# Designing a nanobody against a Plasmodiidae glutaredoxin-like protein

Target, a glutaredoxin-like protein from Plasmodiidae: MDFIKVEDQRKYIEGNKGYQLFYLNSSTSKEYGSHIDVLNMMLEDYSSVLKIYVINVVDDNNKYEFQFYAKSQLIKSFVNTNIGSITSFLRKYMQTLSYEQDTEEKNKEKEREKQIIERIQNLLKNNKIILFMKGTKTFPQCKFSNAVIFMLNSMKIKYETYNILEDQDIRAHLKIYSNWPTYPQLYINTELIGGHDIIKSMYDNNELALIIPDDCFEE

Starting nanobody, numbered sequentially along its chain: EVQLVESGGGLVQAGGSLRLSCAASGFDFRILIRYWYRQAPGKEREWVAAIASTGRTKYADSVKGRFTISRDNSKNTVYLQMNSLKPEDTAVYYCNVLHISREQSLERYWGQGTQVTVSS

The two are predicted to dock like this:
Amino acid sequence: MDFIKVEDQRKYIEGNKGYQLFYLNSSTSKEYGSHIDVLNMMLEDYSSVLKIYVINVVDDNNKYEFQFYAKSQLIKSFVNTNIGSITSFLRKYMQTLSYEQDTEEKNKEKEREKQIIERIQNLLKNNKIILFMKGTKTFPQCKFSNAVIFMLNSMKIKYETYNILEDQDIRAHLKIYSNWPTYPQLYINTELIGGHDIIKSMYDNNELALIIPDDCFEE
Amino acid sequence: EVQLVESGGGLVQAGGSLRLSCAASGFDFRILIRYWYRQAPGKEREWVAAIASTGRTKYADSVKGRFTISRDNSKNTVYLQMNSLKPEDTAVYYCNVLHISREQSLERYWGQGTQVTVSS
């Protein structure tokens, strides 16, 4: 709790990004002692978010004021107001703030997940055949990814690859999106065909070529 | 387990048409390819047509231009439209599916068949 001069109050308000309560009273006022005690208790409850300032004024009219600022803007002023009303206002204001912060963080995470899902959907829609794999077509980094590349290359088809080792958002979320826990994953016309074992079984039985769209064959 | 029920067979005169249906039920993930096969008396079962989950179709040379395979995914049903039927098309027609289970197992299922008889 900071004891400051009235002429310095503006300096403490300007550029402040937090929450501030200013108490203006004479130190000889009857209520001063009891108000300071309550302000100290408020500080114990809100010290991480609220700064409290005491301004000694020479007004002998037994007049006192509480001023609440948020981000350098005066939100509310209380003149000769029972301190219980100030504590009730702060409690309600701080509860609303907590709720808005929690809701904002939830909304940010939900929006981030939505953006990742949209990226997955766009990758699937923009590429008739796409293999999500560990490594690249030239440099596979997993024996299963390499085996699928070999099979697809032998079929002389046009296909795209996506290296999930370079995109942890896709790597994590595509497993959930497809309900398929492993890589590689082959997609054709936005539909999951399967991983290595499914692709190999279809390849060995000459059934993999049946599911390739006609315009995806080279030459 | 996947169950396949064929319907639409019957007796038809040469040059006529029939439409076969095969309804699938009990799959737990995805049917990748749907097939029609047929078996004439005294002959081996032969492949007739296929439709992949991607929409690609393929036909045996003996039926190309006369038969059309199609699907209705909302009803989990595959069709075989058979036009310009010939006596040699007389057979029991079977549907077959290649299914992938949620346990990542590749499985194949057969229907019980439907009789098609083409009279001269």

All structures and binding outcomes described here were computed predictions, not measurements.

1. The mutant with S53K in CDR2 and I100S in CDR3 ranked level with the starting design. K53 formed a salt bridge with target E191, while the small S100 largely lost isoleucine's packing against target W180 and I198. Gain and loss may have cancelled. The starting design remained the parent, the running best from which each mutant was made.

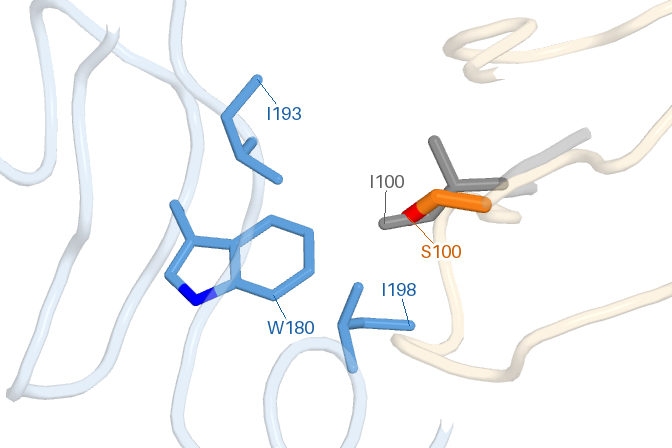
I100S near target W180, I193 and I198, with the old side chain gray, the new one orange and target residues blue. These views use one predicted model apiece and draw its polar contacts as dashes; the description keeps to bonds found in a majority of the models.

2. With F29L, S53H, L98Q and Q104W, predicted affinity was far lower. In the parent, F29 and Q104 both lay against target W180, and L98 against target M202. The mutant could not be placed reliably, so disruption of this packing was only a possible explanation.

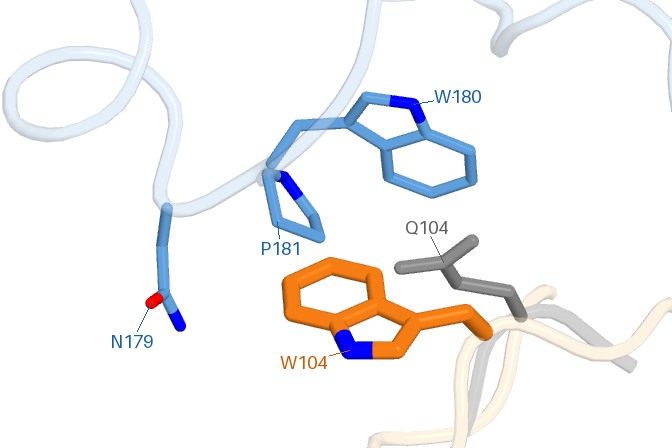
Q104W beside target N179, W180 and P181.

3. Q104R alone came out ahead in the prediction. Glutamine had simply rested on target W180. Arginine kept that contact, reached target P181 and hydrogen-bonded to both the backbone and side chain of target N179. Its length and additional hydrogen-bond donors apparently suited this loop, and the mutant became the parent.

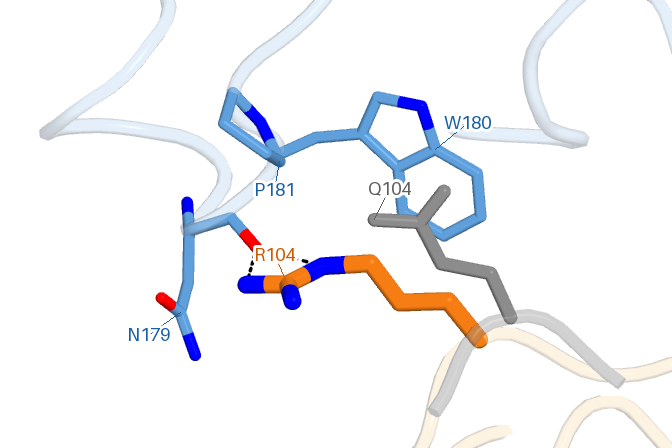
Q104R beside target N179, W180 and P181.

4. Combining I33M, Y35F, I100Y and R104K ranked far worse, yielding no dependable complex. Phenylalanine lacked the hydroxyl with which Y35 bonded to target E207, and lysine lacked the guanidinium group that R104 presented to target N179. Either loss, or the altered shapes at binder positions 33 and 100, could have been responsible.

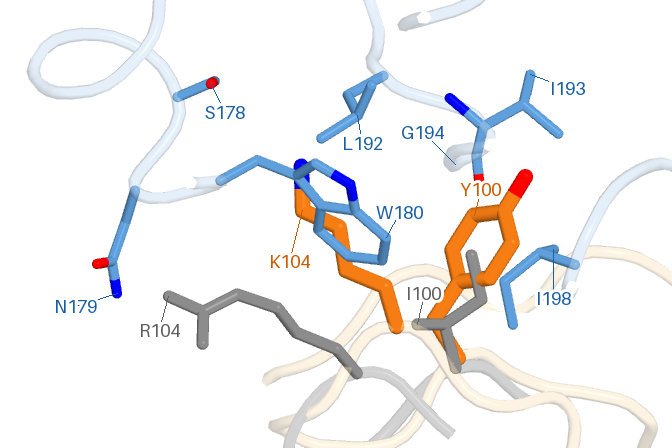
R104K and I100Y, overlaid on the parent's pose, near target N179, W180, I193 and I198.

5. I33L with L98Y was predicted to diminish binding greatly. L33 retained contact with target L210 and I211 but exchanged E207 for M202. Y98 stayed against target E207 and added hydrogen bonds to it and to N205. These contacts did not explain the decline.

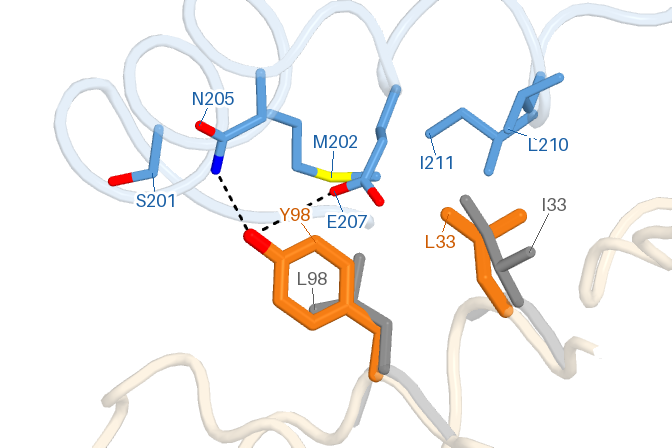
I33L and L98Y among target M202, N205, E207, L210 and I211.

6. A52S, T54S, H99Q and S105T left predicted affinity about unchanged and were not kept. S52 gained a hydrogen bond to the backbone of target L210, while S54 lost threonine's bond to the backbone of target I211, perhaps an even trade. Binder positions 99 and 105 made little or no contact before or after.

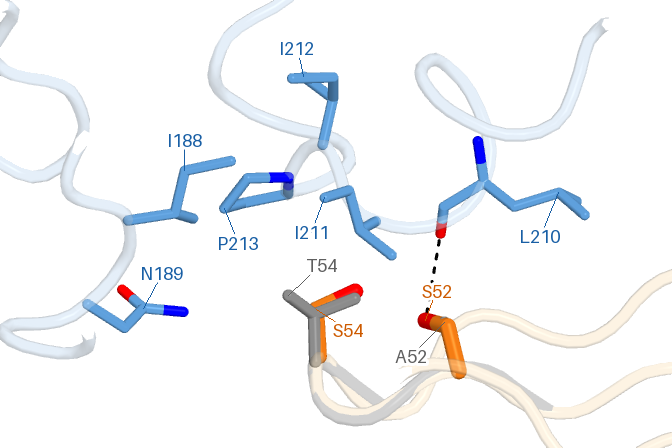
T54S and A52S near target I188, L210 and I211.

7. The L32I and Y35D mutant was far inferior by the score, and its placement was uncertain. L32 had contacted target M202, while Y35 had bonded to target E207 and lain against L210. Aspartate removed the aromatic ring and probably put a negative charge near that glutamate, although the different branching of I32 might also have mattered.

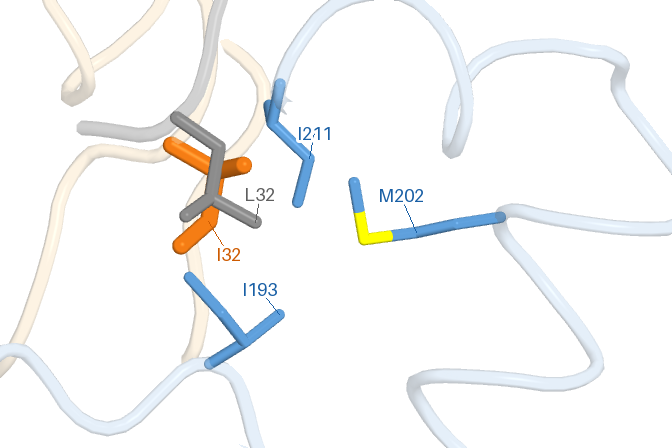
L32I near target I193, M202 and I211.

8. I33E, A52I, R56L and R104V together fell far behind in the prediction, with no reliable binding mode. The replacements put a charge where I33 had met target L210 and I211, and removed the arginines that had engaged target D214 and N179. Their individual effects could not be separated.

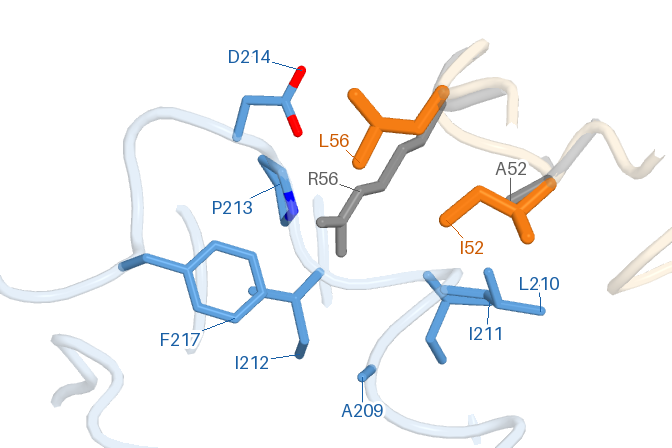
R56L and A52I, overlaid on the parent's pose, near target L210, I211, D214 and F217.

9. R30L, S53N, K58R and I100V were jointly predicted to boost binding, and all four entered the parent. L30 stayed against target L192 but gave up arginine's salt bridge to target E191 and hydrogen bond to the L192 backbone. N53 now bonded to that backbone, possibly compensating. R58 preserved contact with target L210, as V100 did with target W180 and I198. No single replacement could be credited.

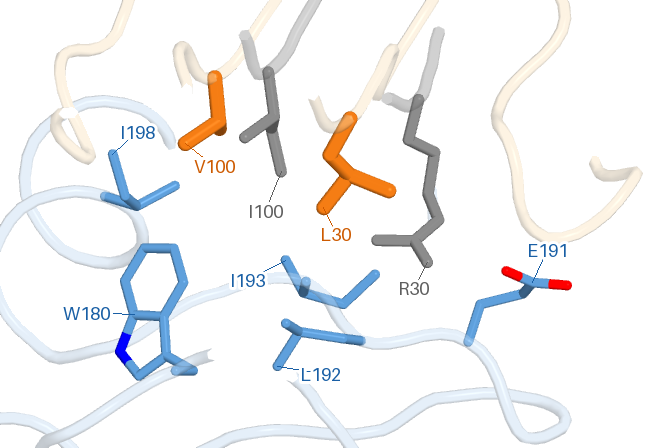
I100V and R30L near target W180, E191, L192 and I198.

10. The mutant carrying V100I and S105T ranked worse. I100 met target I193 instead of W180 and I198, while binder F29, L30 and L32 each lost a contact. T105 made no lasting contact and had appeared in the neutral mutant 6, so the larger side chain at position 100 was the likelier cause.

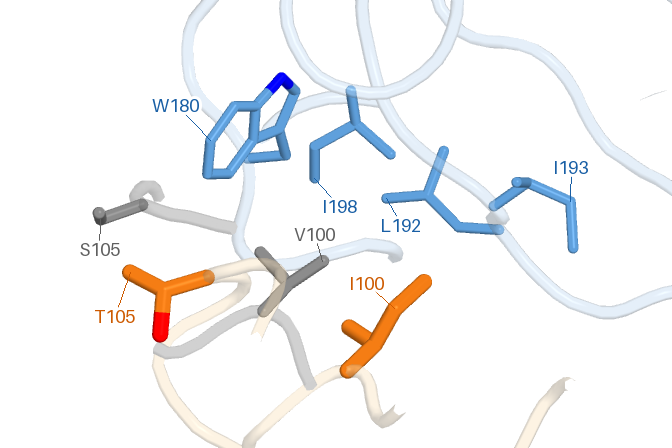
V100I and S105T near target W180, I193 and I198.

11. With L106V alone, predicted affinity was much lower. Leucine had rested against I198 on a target helix, whereas the mutant had no trustworthy bound arrangement. Valine is also hydrophobic, but it is shorter and branches nearer the backbone, which suggested that reach or shape mattered here.

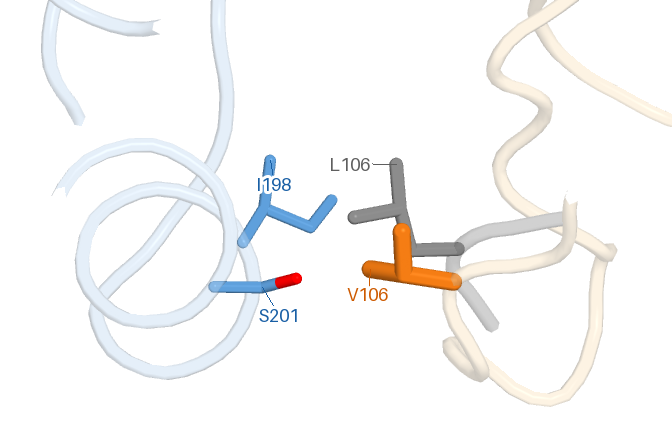
L106V beside target I198 and S201.

12. Y35H, T54I, R104E and R108G came out far behind in the prediction. Target E207 lost both its hydrogen bond from Y35 and its salt bridge from R108. I54 packed along target I211 to P213 without threonine's hydrogen bonds, and E104, although bonded to target T182, sat near the similarly charged D197. Lost polar pairings and repulsion plausibly outweighed the new contacts.

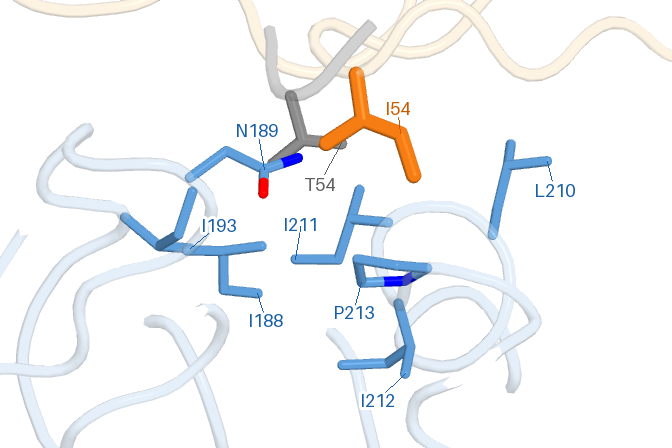
T54I among target I188, N189, I211, I212 and P213.

13. R56H with H99F was superior by the score and gave the new parent. H56 lay against target P213, giving up arginine's contacts with target L210, I211, I212 and D214. Elsewhere, N53 gained contact with target E191 and L106 with target S201. In this complex R58 bonded to target I212 and D214, perhaps making R56 dispensable. F99 made no persistent contact, but an indirect effect on CDR3 remained possible.

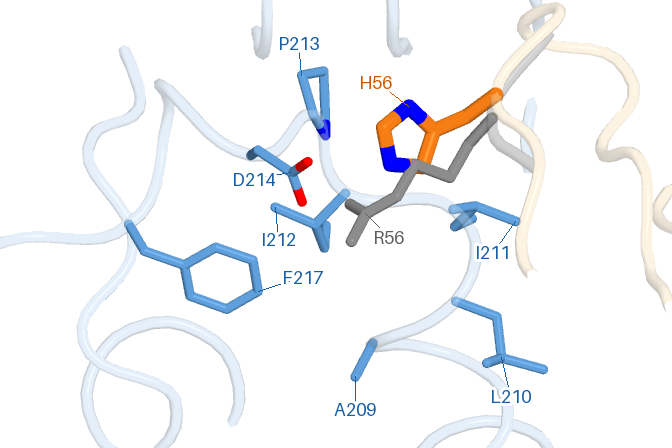
R56H near target L210, I212, P213 and D214.

14. Pairing H56R with R108K ranked far worse. R56 recovered its salt bridge to target D214, but K108 only grazed target E207, and F29 and L30 lost their packing. Since earlier parents had accommodated R56, the lost E207 salt bridge seemed the likelier cause, though R108K was not tested alone.

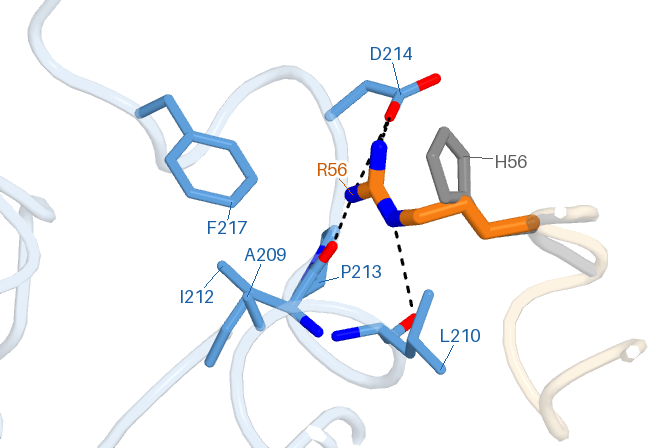
H56R, with the parent overlaid on the mutant's pose, near target L210, I212, P213 and D214.

15. Predicted affinity was lower with L30Y and R102G. Y30 extended leucine's contact with target L192 to W180 and I193, and bonded to the I193 backbone. G102 replaced a residue with no lasting contact, but glycine may have loosened CDR3. Meanwhile F29, N53 and L98 lost contact with target N179, E191 and M202, respectively, so local gains may have been offset elsewhere.

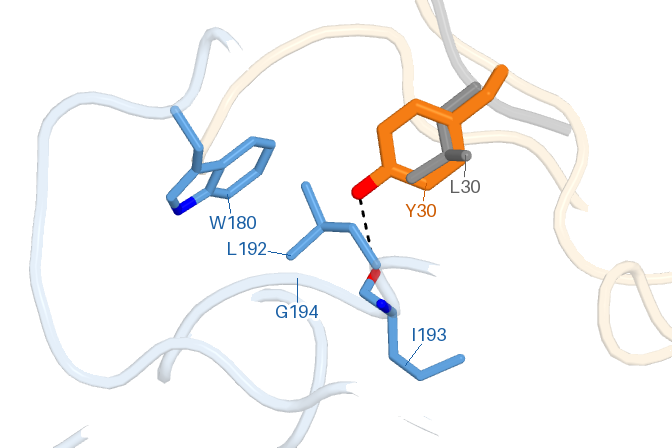
L30Y near target W180, L192 and I193.

16. L32R and R104T were predicted to diminish binding sharply, and no credible complex emerged. Arginine introduced a charge where L32 had met hydrophobic target I193 and M202, while threonine was probably too short to reproduce the bonds from R104 to target N179. Either could have contributed.

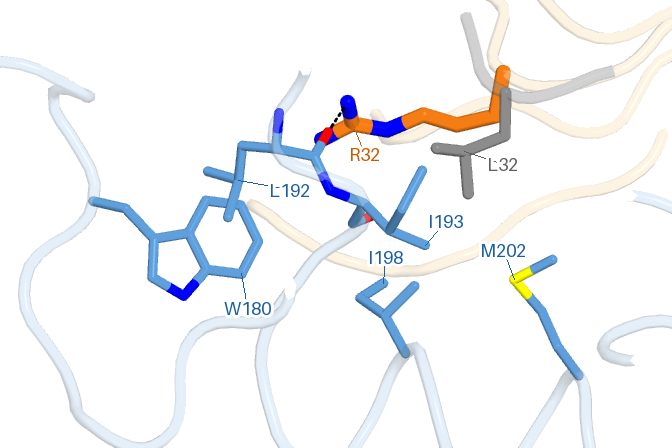
L32R near target I193, I198 and M202.

17. V100Y alone was far inferior by the score. Tyrosine still touched target W180 and I198, but F29 lost target N179 and W180, and L30 lost target L192, while contacts appeared around target E207 and L210. The bulky ring probably shifted the binder, echoing the loss of CDR1 packing in mutant 10.

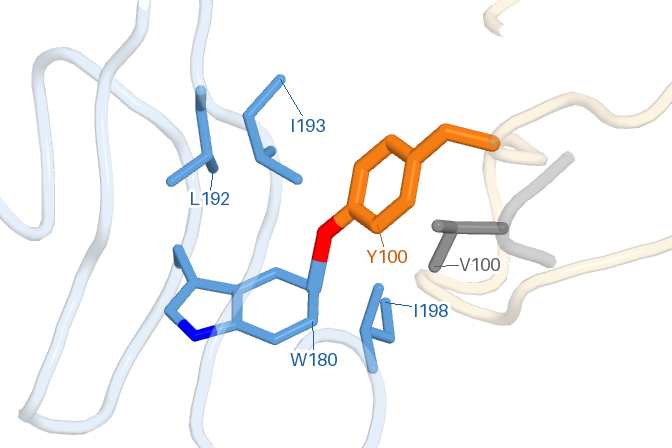
V100Y near target W180, L192, I193 and I198.

The best design was mutant 13, which ranked far better than the start and had a confidently predicted interface. It carried R30L, S53N, R56H, K58R, H99F, I100V and Q104R.

Final sequence: EVQLVESGGGLVQAGGSLRLSCAASGFDFLILIRYWYRQAPGKEREWVAAIANTGHTRYADSVKGRFTISRDNSKNTVYLQMNSLKPEDTAVYYCNVLFVSRERSLERYWGQGTQVTVSS

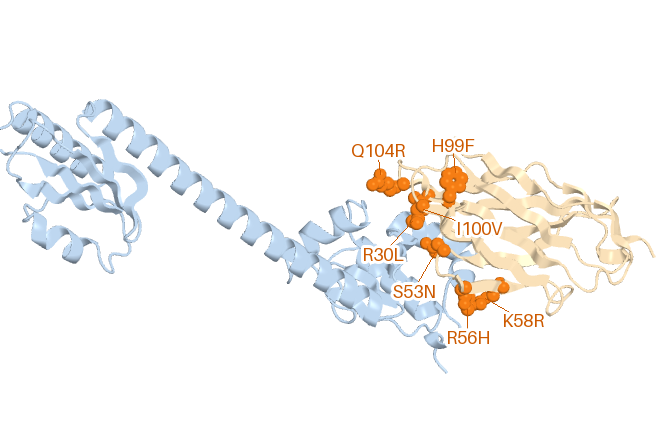
The final complex, with the target pale blue, the binder pale orange and side chains differing from the start as orange spheres.

Overall, the predictions favored a closely fitted hydrophobic interface. On the binder, F29 and V100 met target W180, L30 met target L192, L32 and L98 met target M202, L106 met target I198, and I33 and A52 met target I211. Single replacements gave the clearest lessons: arginine over glutamine at 104, leucine over valine at 106, and compact valine over tyrosine at 100.

Around this packing, the favored design offered Y35 and R108 to target E207, N53 to the backbone of target L192, H56 to target P213 and R58 to target D214, although the evidence for these came from combined replacements. The predictions disfavored mutants that put charges at binder positions 32 or 33, placed acidic side chains near the target's own, or deprived target E207 of its partners. Extra contacts from a larger side chain were no guarantee of higher predicted affinity, particularly when CDR1 packing was lost in exchange.